The target is the transcription elongation factor GreAB from Roseibacillus.

Target sequence: MANLKEQLLGAVQAKLGEELSALERALADSSAAATDPDSKAESKYDTRSLEMSYLASGQARQAESLREALRELENFALRDFAVTERVEVGALVELEQEGEWRSYLLLPVGGGLEVTCGEQQVTTLSPESPLFALLEGRRMGEPLPNGASVSELG

Starting binder: SREELEKAIFSSLRKQKIAIVNRIVELQEENAAQGGTNPDLIRQIAENEEEVRTITRLEEIHAAIVRALQ

Predicted structure:
């Protein structure tokens, strides 16, 4: 059975893959609508073809971004962290604040997702997140400016 | 309450583990400053690493008990 971090990464990839599939279907629909000859019969008082063209272009950019994220995650080498290490990308980090514990998986991309393995709920973080920046370089026991502290590293 | 007790036990185990991990880091830094071959420091590091493994096992047992009672 894959270890916890491998299972969490797999869940992230599955969520992004489902988003990509849904977006590719939407892109096919908007592209067809943008080039539909029948929409020209309405164009004098209706900007639908132009609007669908802008939508399709945006969806294409989003789809390419998701494909790039999935490729980067596929090539990302997960490893286990010793409890004496400093936090960096790839770490599974637990934070404690006021008697509550929350877990985060630091990834190069694919942040902002909630994934679950068993009963453990984990939030993904990527470098654009302010919390990722606060965590990078921290050790177990080290307090953060937001009042939380690192309670586990793996 | 049971929930408060469960959190207190977990918090205590985490605090003990963190304290030991910080001691290991201090010992590692001291050993490195002396060239990395001080046998007394190497022994102390190993002893503290064993304590971390023991606490980790207790955390796993505690978590298993909490899950079984839900």
């Amino acid at each position: 059975m894959a270890n916890l971090k491998e299972q969490l990464l797999g869940a992230v990839q599955a969520k992004l893959g489902e988003e990509l599939s849904a977006l590719e279907r939407a892109l096919a629909d908007s592209s067809a609508a943008a080039t539909d000859p029948d929409s020209k019969a309405e164009s004098k008082y209706d900007t639908r073809s132009l609007e669908m063209s802008y939508l399709a272009s945006g969806q294409a950019r989003q789809a390419e971004s998701l494909r790039e994220a999935l490729r980067e995650l596929e090539n990302f080498a997960l490893r286990d962290f010793a409890v004496t290490e400093r936090v960096e990308v790839g770490a599974l980090v637990e934070l404690e604040q006021e008697g509550e514990w929350r877990s985060y998986l630091l990834l190069p991309v694919g942040g902002g997702l909630e994934v679950t393995c068993g009963e453990q709920q984990v939030t993904t973080l990527s470098p654009e997140s302010p919390l990722f920046a606060l965590l990078e370089g921290r050790r177990m026991g080290e307090p953060l400016p937001n009042g939380a502290s690192v309670s586990e590293l793996g | 309450s049971r929930e408060e007790l469960e959190k207190a036990i977990f918090s205590s185990l985490r605090k003990q583990k963190i304290a030991i991990v910080n001691r290991i880091v201090e010992l590692q830094e001291e050993n490195a400053a002396q060239g990395g071959t001080n046998p007394d420091l190497i022994r102390q590091i190993a002893e503290n690493e064993e304590e971390v493994r023991t606490i980790t096992r207790l955390e796993e047992i505690h978590a298993a008990i909490v899950r079984a009672l839900q």

All structures and changes in binding described here are computed predictions, not measurements.

## Round 1: position 7

Changing K to F at position 7, in the binder's first helix, reduces predicted binding. K7 forms a salt bridge with the target's E100 and rests against its W101. F7 still touches W101 but has no charge to offer E100, which probably explains the loss, despite a new salt bridge between binder R67 and target E119. The starting design remains the parent, the best design so far.

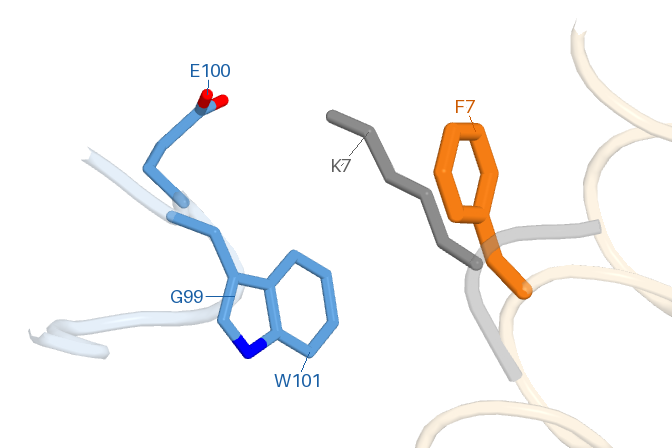
K to F at position 7, with the old side chain in gray, the new one in orange and target G99, E100 and W101 in blue. Here and below, any dashes link polar atoms that lie close in one sampled model; only those that persist from model to model count as bonds in the text.

## Round 2: position 14

Predicted binding is sharply reduced by R to M at position 14. R14 forms salt bridges with the target's strand residues E94 and E152 and hydrogen-bonds to the backbone of its S151. Methionine can do none of this, and the variant has no reliably modelled placement on the target. The parent keeps R14.

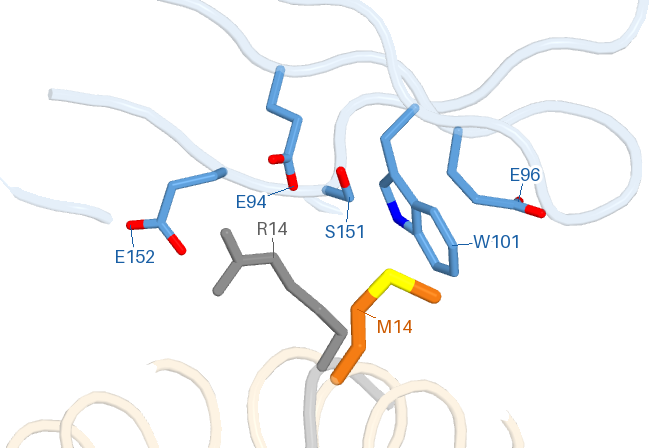
R to M at position 14, with target E94, W101, S151 and E152.

## Round 3: position 11

With S to I at position 11, predicted binding is greatly reduced. The small S11 lies against the target's W101, whereas no dependable complex emerges with I11. A hydrophobic residue might seem a natural partner for tryptophan, but there may be no room for one this bulky. S11 stays.

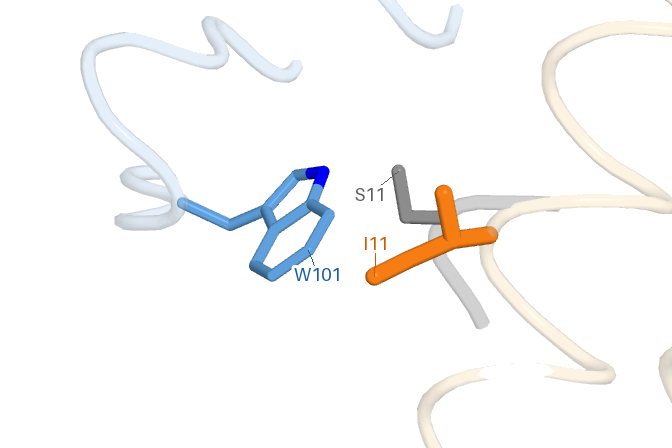
S to I at position 11, beside target W101.

## Round 4: position 70

Substituting Q to N at position 70, the binder's last residue, leaves predicted binding essentially unchanged. Q70 only grazes the target's E119, and the shorter N70 makes no lasting contact, so there seems to be little to lose here. The parent is retained.

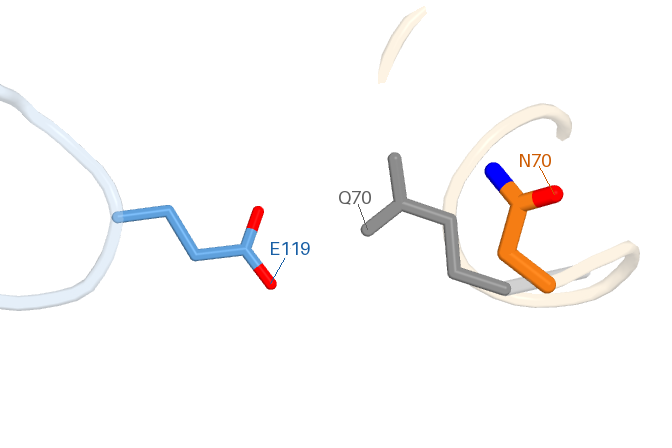
Q to N at position 70, with target E119.

## Round 5: position 7

For K to A at position 7, predicted binding is reduced. Alanine gives up both the salt bridge to the target's E100 and the contact with its W101. Together with round 1, this suggests that lysine does useful work, and the parent keeps it.

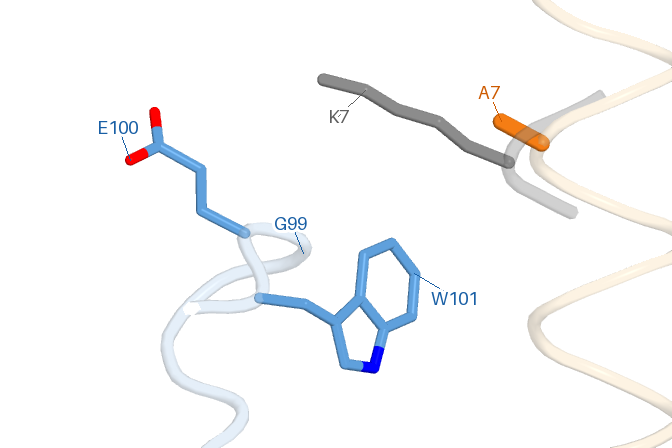
K to A at position 7, with target G99, E100 and W101.

## Round 6: position 56

T to E at position 56, in the binder's second helix, improves predicted binding. T56 has no persistent contact with the target, and E56 only brushes its V83, so the contacts do not explain the gain. Glutamate generally suits a helix better than threonine, which is one possible reason. This variant becomes the parent.

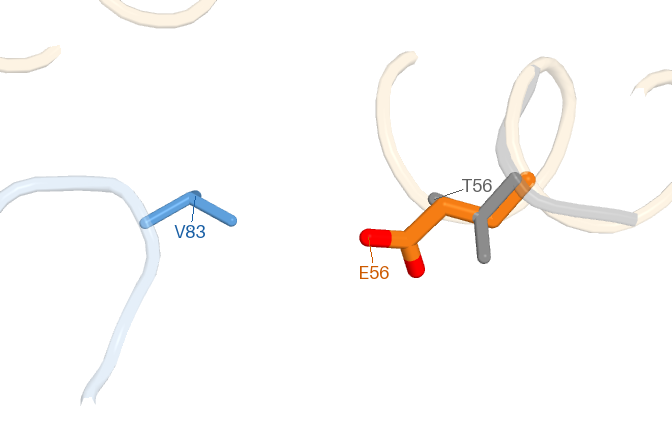
T to E at position 56, near target V83.

## Round 7: position 24

Predicted binding is about the same after I to L at position 24. Both side chains sit against T84 in a target loop. They share the same size and hydrophobic character, and this contact appears indifferent to where the chain branches. I24 is kept.

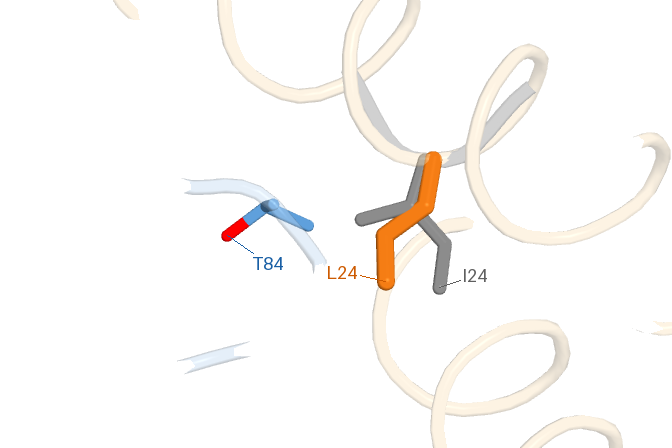
I to L at position 24, against target T84.

## Round 8: position 21

The substitution V to S at position 21 leaves predicted binding roughly unchanged. V21 nestles among the target's V83, T84 and M140, while S21 touches only V83 and hydrogen-bonds to its backbone. Binder K17 and V52 also reach V83, and binder N22 hydrogen-bonds to target R139, though binder R14 stops packing against target S151. These gains and losses may cancel. The parent keeps V21.

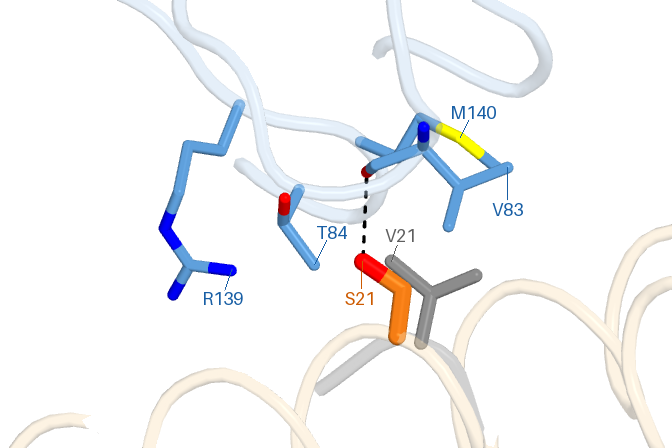
V to S at position 21, with target V83, T84, R139 and M140.

## Round 9: position 11

When the substitution is S to V at position 11, predicted binding is reduced. V11 still meets the target's W101, but the salt bridge from binder K7 to target E100 disappears. Valine does less harm than the larger isoleucine, consistent with extra bulk nudging this end of the helix out of place. It is not adopted.

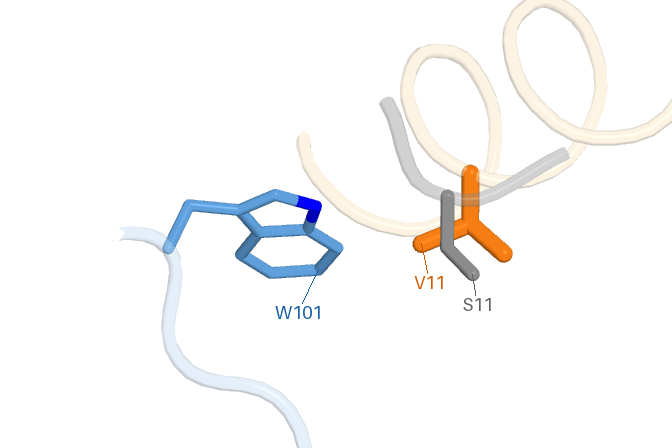
S to V at position 11, beside target W101.

## Round 10: position 17

Predicted binding is strongly reduced by K to L at position 17. Lysine combines a hydrocarbon stem, which lies against the target's M140, with a charged tip that pairs with its E152. Leucine preserves only the M140 contact, and binder K7 also slips off target W101. The charge is probably what is missed most, and K17 stays.

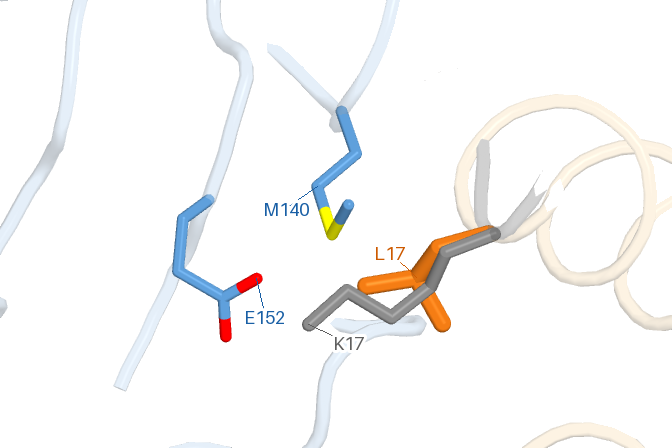
K to L at position 17, with target M140 and E152.

## Round 11: position 25

V to R at position 25 leaves predicted binding practically unchanged. Like valine, arginine touches the target's T84 and R139. It adds a hydrogen bond to the backbone of target M140, but also brings a positive charge close to R139, and the repulsion may offset the benefit. The parent retains V25.

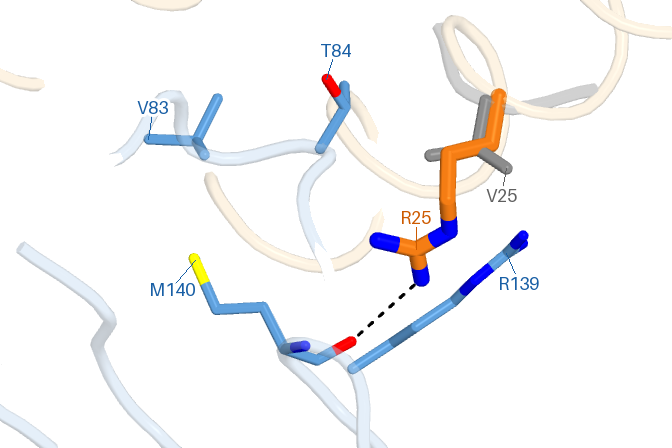
V to R at position 25, with target V83, T84, R139 and M140.

## Round 12: position 10

With F to Y at position 10, predicted binding is improved. F10 contacts only the target's W101. Y10 keeps that contact and also lies against the target's E94, donating a hydrogen bond to it. The added hydroxyl likely accounts for the gain, which comes even though binder R67 loosens its contact with target E119. Y10 joins E56 in the new parent.

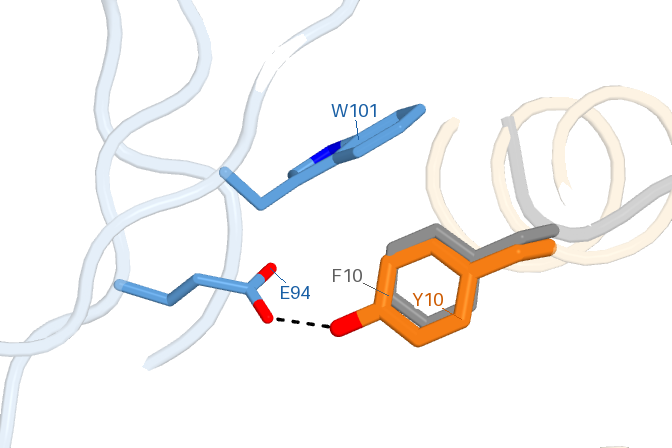
F to Y at position 10, with target E94 and W101.

## Round 13: position 10

Going from Y to R at position 10 reduces predicted binding. R10 touches the target's W101 and replaces the hydrogen bond to its E94 with a salt bridge. However, binder R14 loses its hold on target E152, and binder E56 comes close to that same negative charge. A new salt bridge may be a poor trade when it disturbs a neighbor, and Y10 stays.

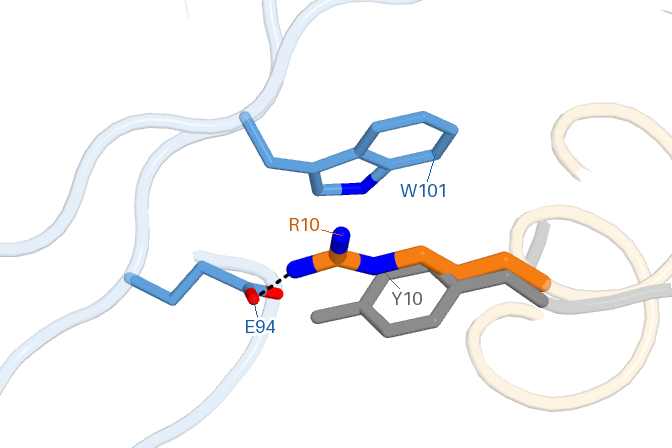
Y to R at position 10, with target E94 and W101.

## Round 14: position 7

Predicted binding is reduced by K to R at position 7. R7 maintains the salt bridge to the target's E100 and the contact with its W101, and adds a hydrogen bond to the backbone of its G99. These contacts do not account for the result, but positive charge alone is apparently not enough. The parent keeps K7.

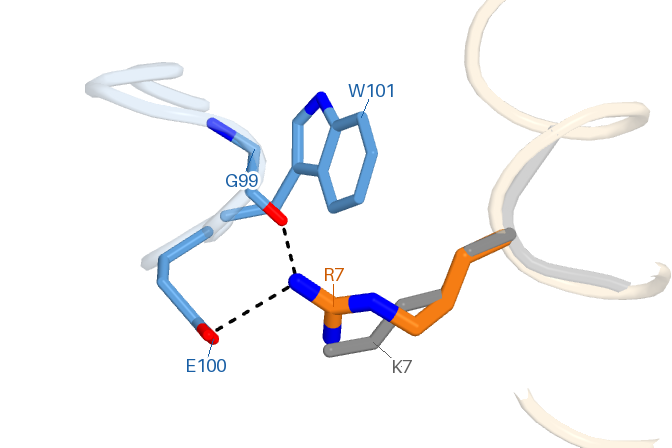
K to R at position 7, with target G99, E100 and W101.

## Round 15: position 11

The substitution S to G at position 11 improves predicted binding. Where serine presses against the target's W101, glycine hardly touches it. The order at this position now follows size, with glycine ahead of serine, then valine, then isoleucine. Clearance for W101 seems to outweigh glycine's usual cost to helix stability. G11 is carried into the new parent.

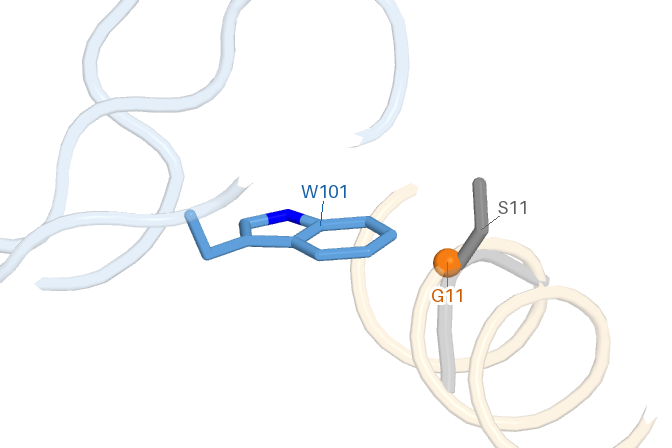
S to G at position 11, beside target W101.

## Round 16: position 21

After V to L at position 21, predicted binding is greatly reduced. V21 fits against the target's V83, T84 and M140, but with L21 the binder's placement becomes uncertain. Since the smaller serine is tolerated, leucine is probably too large for the site. V21 remains.

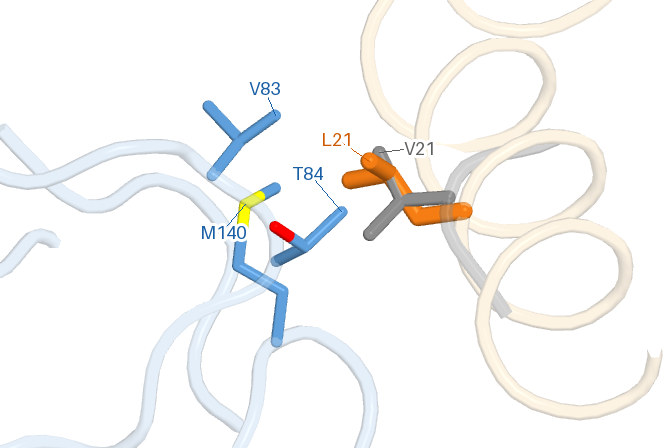
V to L at position 21, with target V83, T84 and M140.

## Round 17: position 14

R to F at position 14 leaves predicted binding severely reduced. The parent's R14 pairs with the target's E94 and E152, which an uncharged ring cannot do, and the variant yields no trustworthy bound structure. As with methionine, the likely problem is a hydrophobic group facing an acidic surface. R14 is retained.

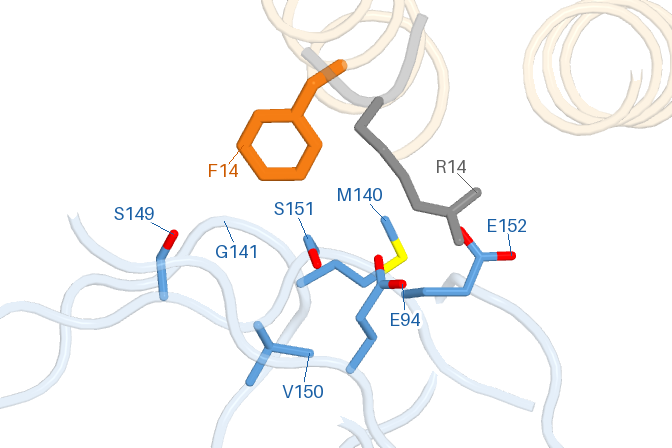
R to F at position 14, with target E94, M140, S151 and E152.

## Round 18: position 67

Predicted binding is effectively unchanged by R to I at position 67, in the binder's second helix. In this parent R67 only skims the target's E119, and I67 does the same, suggesting that the position contributes little. The parent stands.

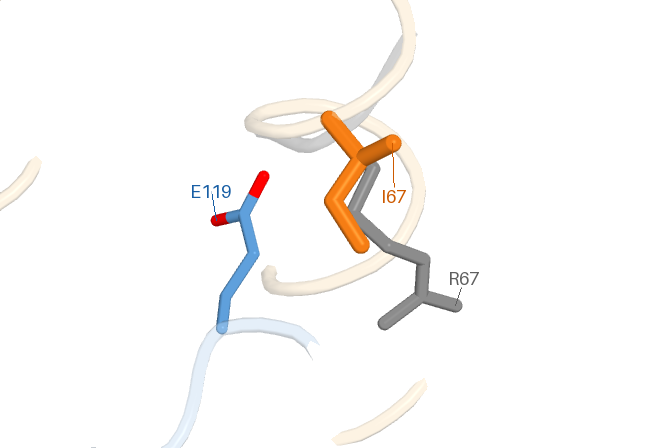
R to I at position 67, near target E119.

## The final design

The best design overall carries T to E at position 56, F to Y at position 10 and S to G at position 11. Its predicted binding is greatly improved over the start, and its interface is modelled with confidence.

Final binder: SREELEKAIYGSLRKQKIAIVNRIVELQEENAAQGGTNPDLIRQIAENEEEVRTIERLEEIHAAIVRALQ

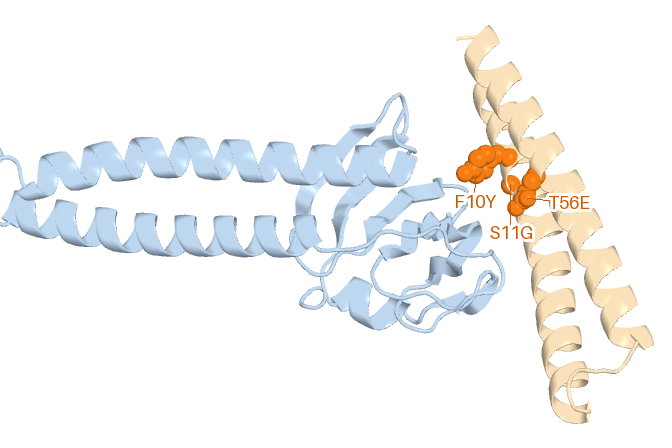
The final complex, with the target in pale blue, the binder in pale orange and the side chains that differ from the start as orange spheres.

## What the target wants

The predictions favor an interface carried by the binder's first helix, with positive charges facing the target's glutamates: R14 for E94 and E152, K17 for E152, and K7 for E100. Hydrophobic replacements reduce predicted binding at each of these positions, most severely at 14 and 17, and even arginine falls short of lysine at 7.

Around the target's W101, the predictions favor tyrosine at binder position 10, which also reaches target E94, and glycine at 11, where bulk is best avoided. Binder position 21 needs to stay small against target V83, T84 and M140, accepting valine or serine but not leucine. Binder positions 24, 25, 67 and 70 tolerate the substitutions tried, and glutamate is preferred to threonine at 56 for reasons that remain unclear.

In the final model, binder I18 also lies against target M140, G141 and S151, binder E29 pairs with target R139, and binder E59 sits near the like charge of target E152, but none of these is tested. Overall, the predictions favor preserving the existing charge pairs and leaving room at tight sites over simply adding contacts.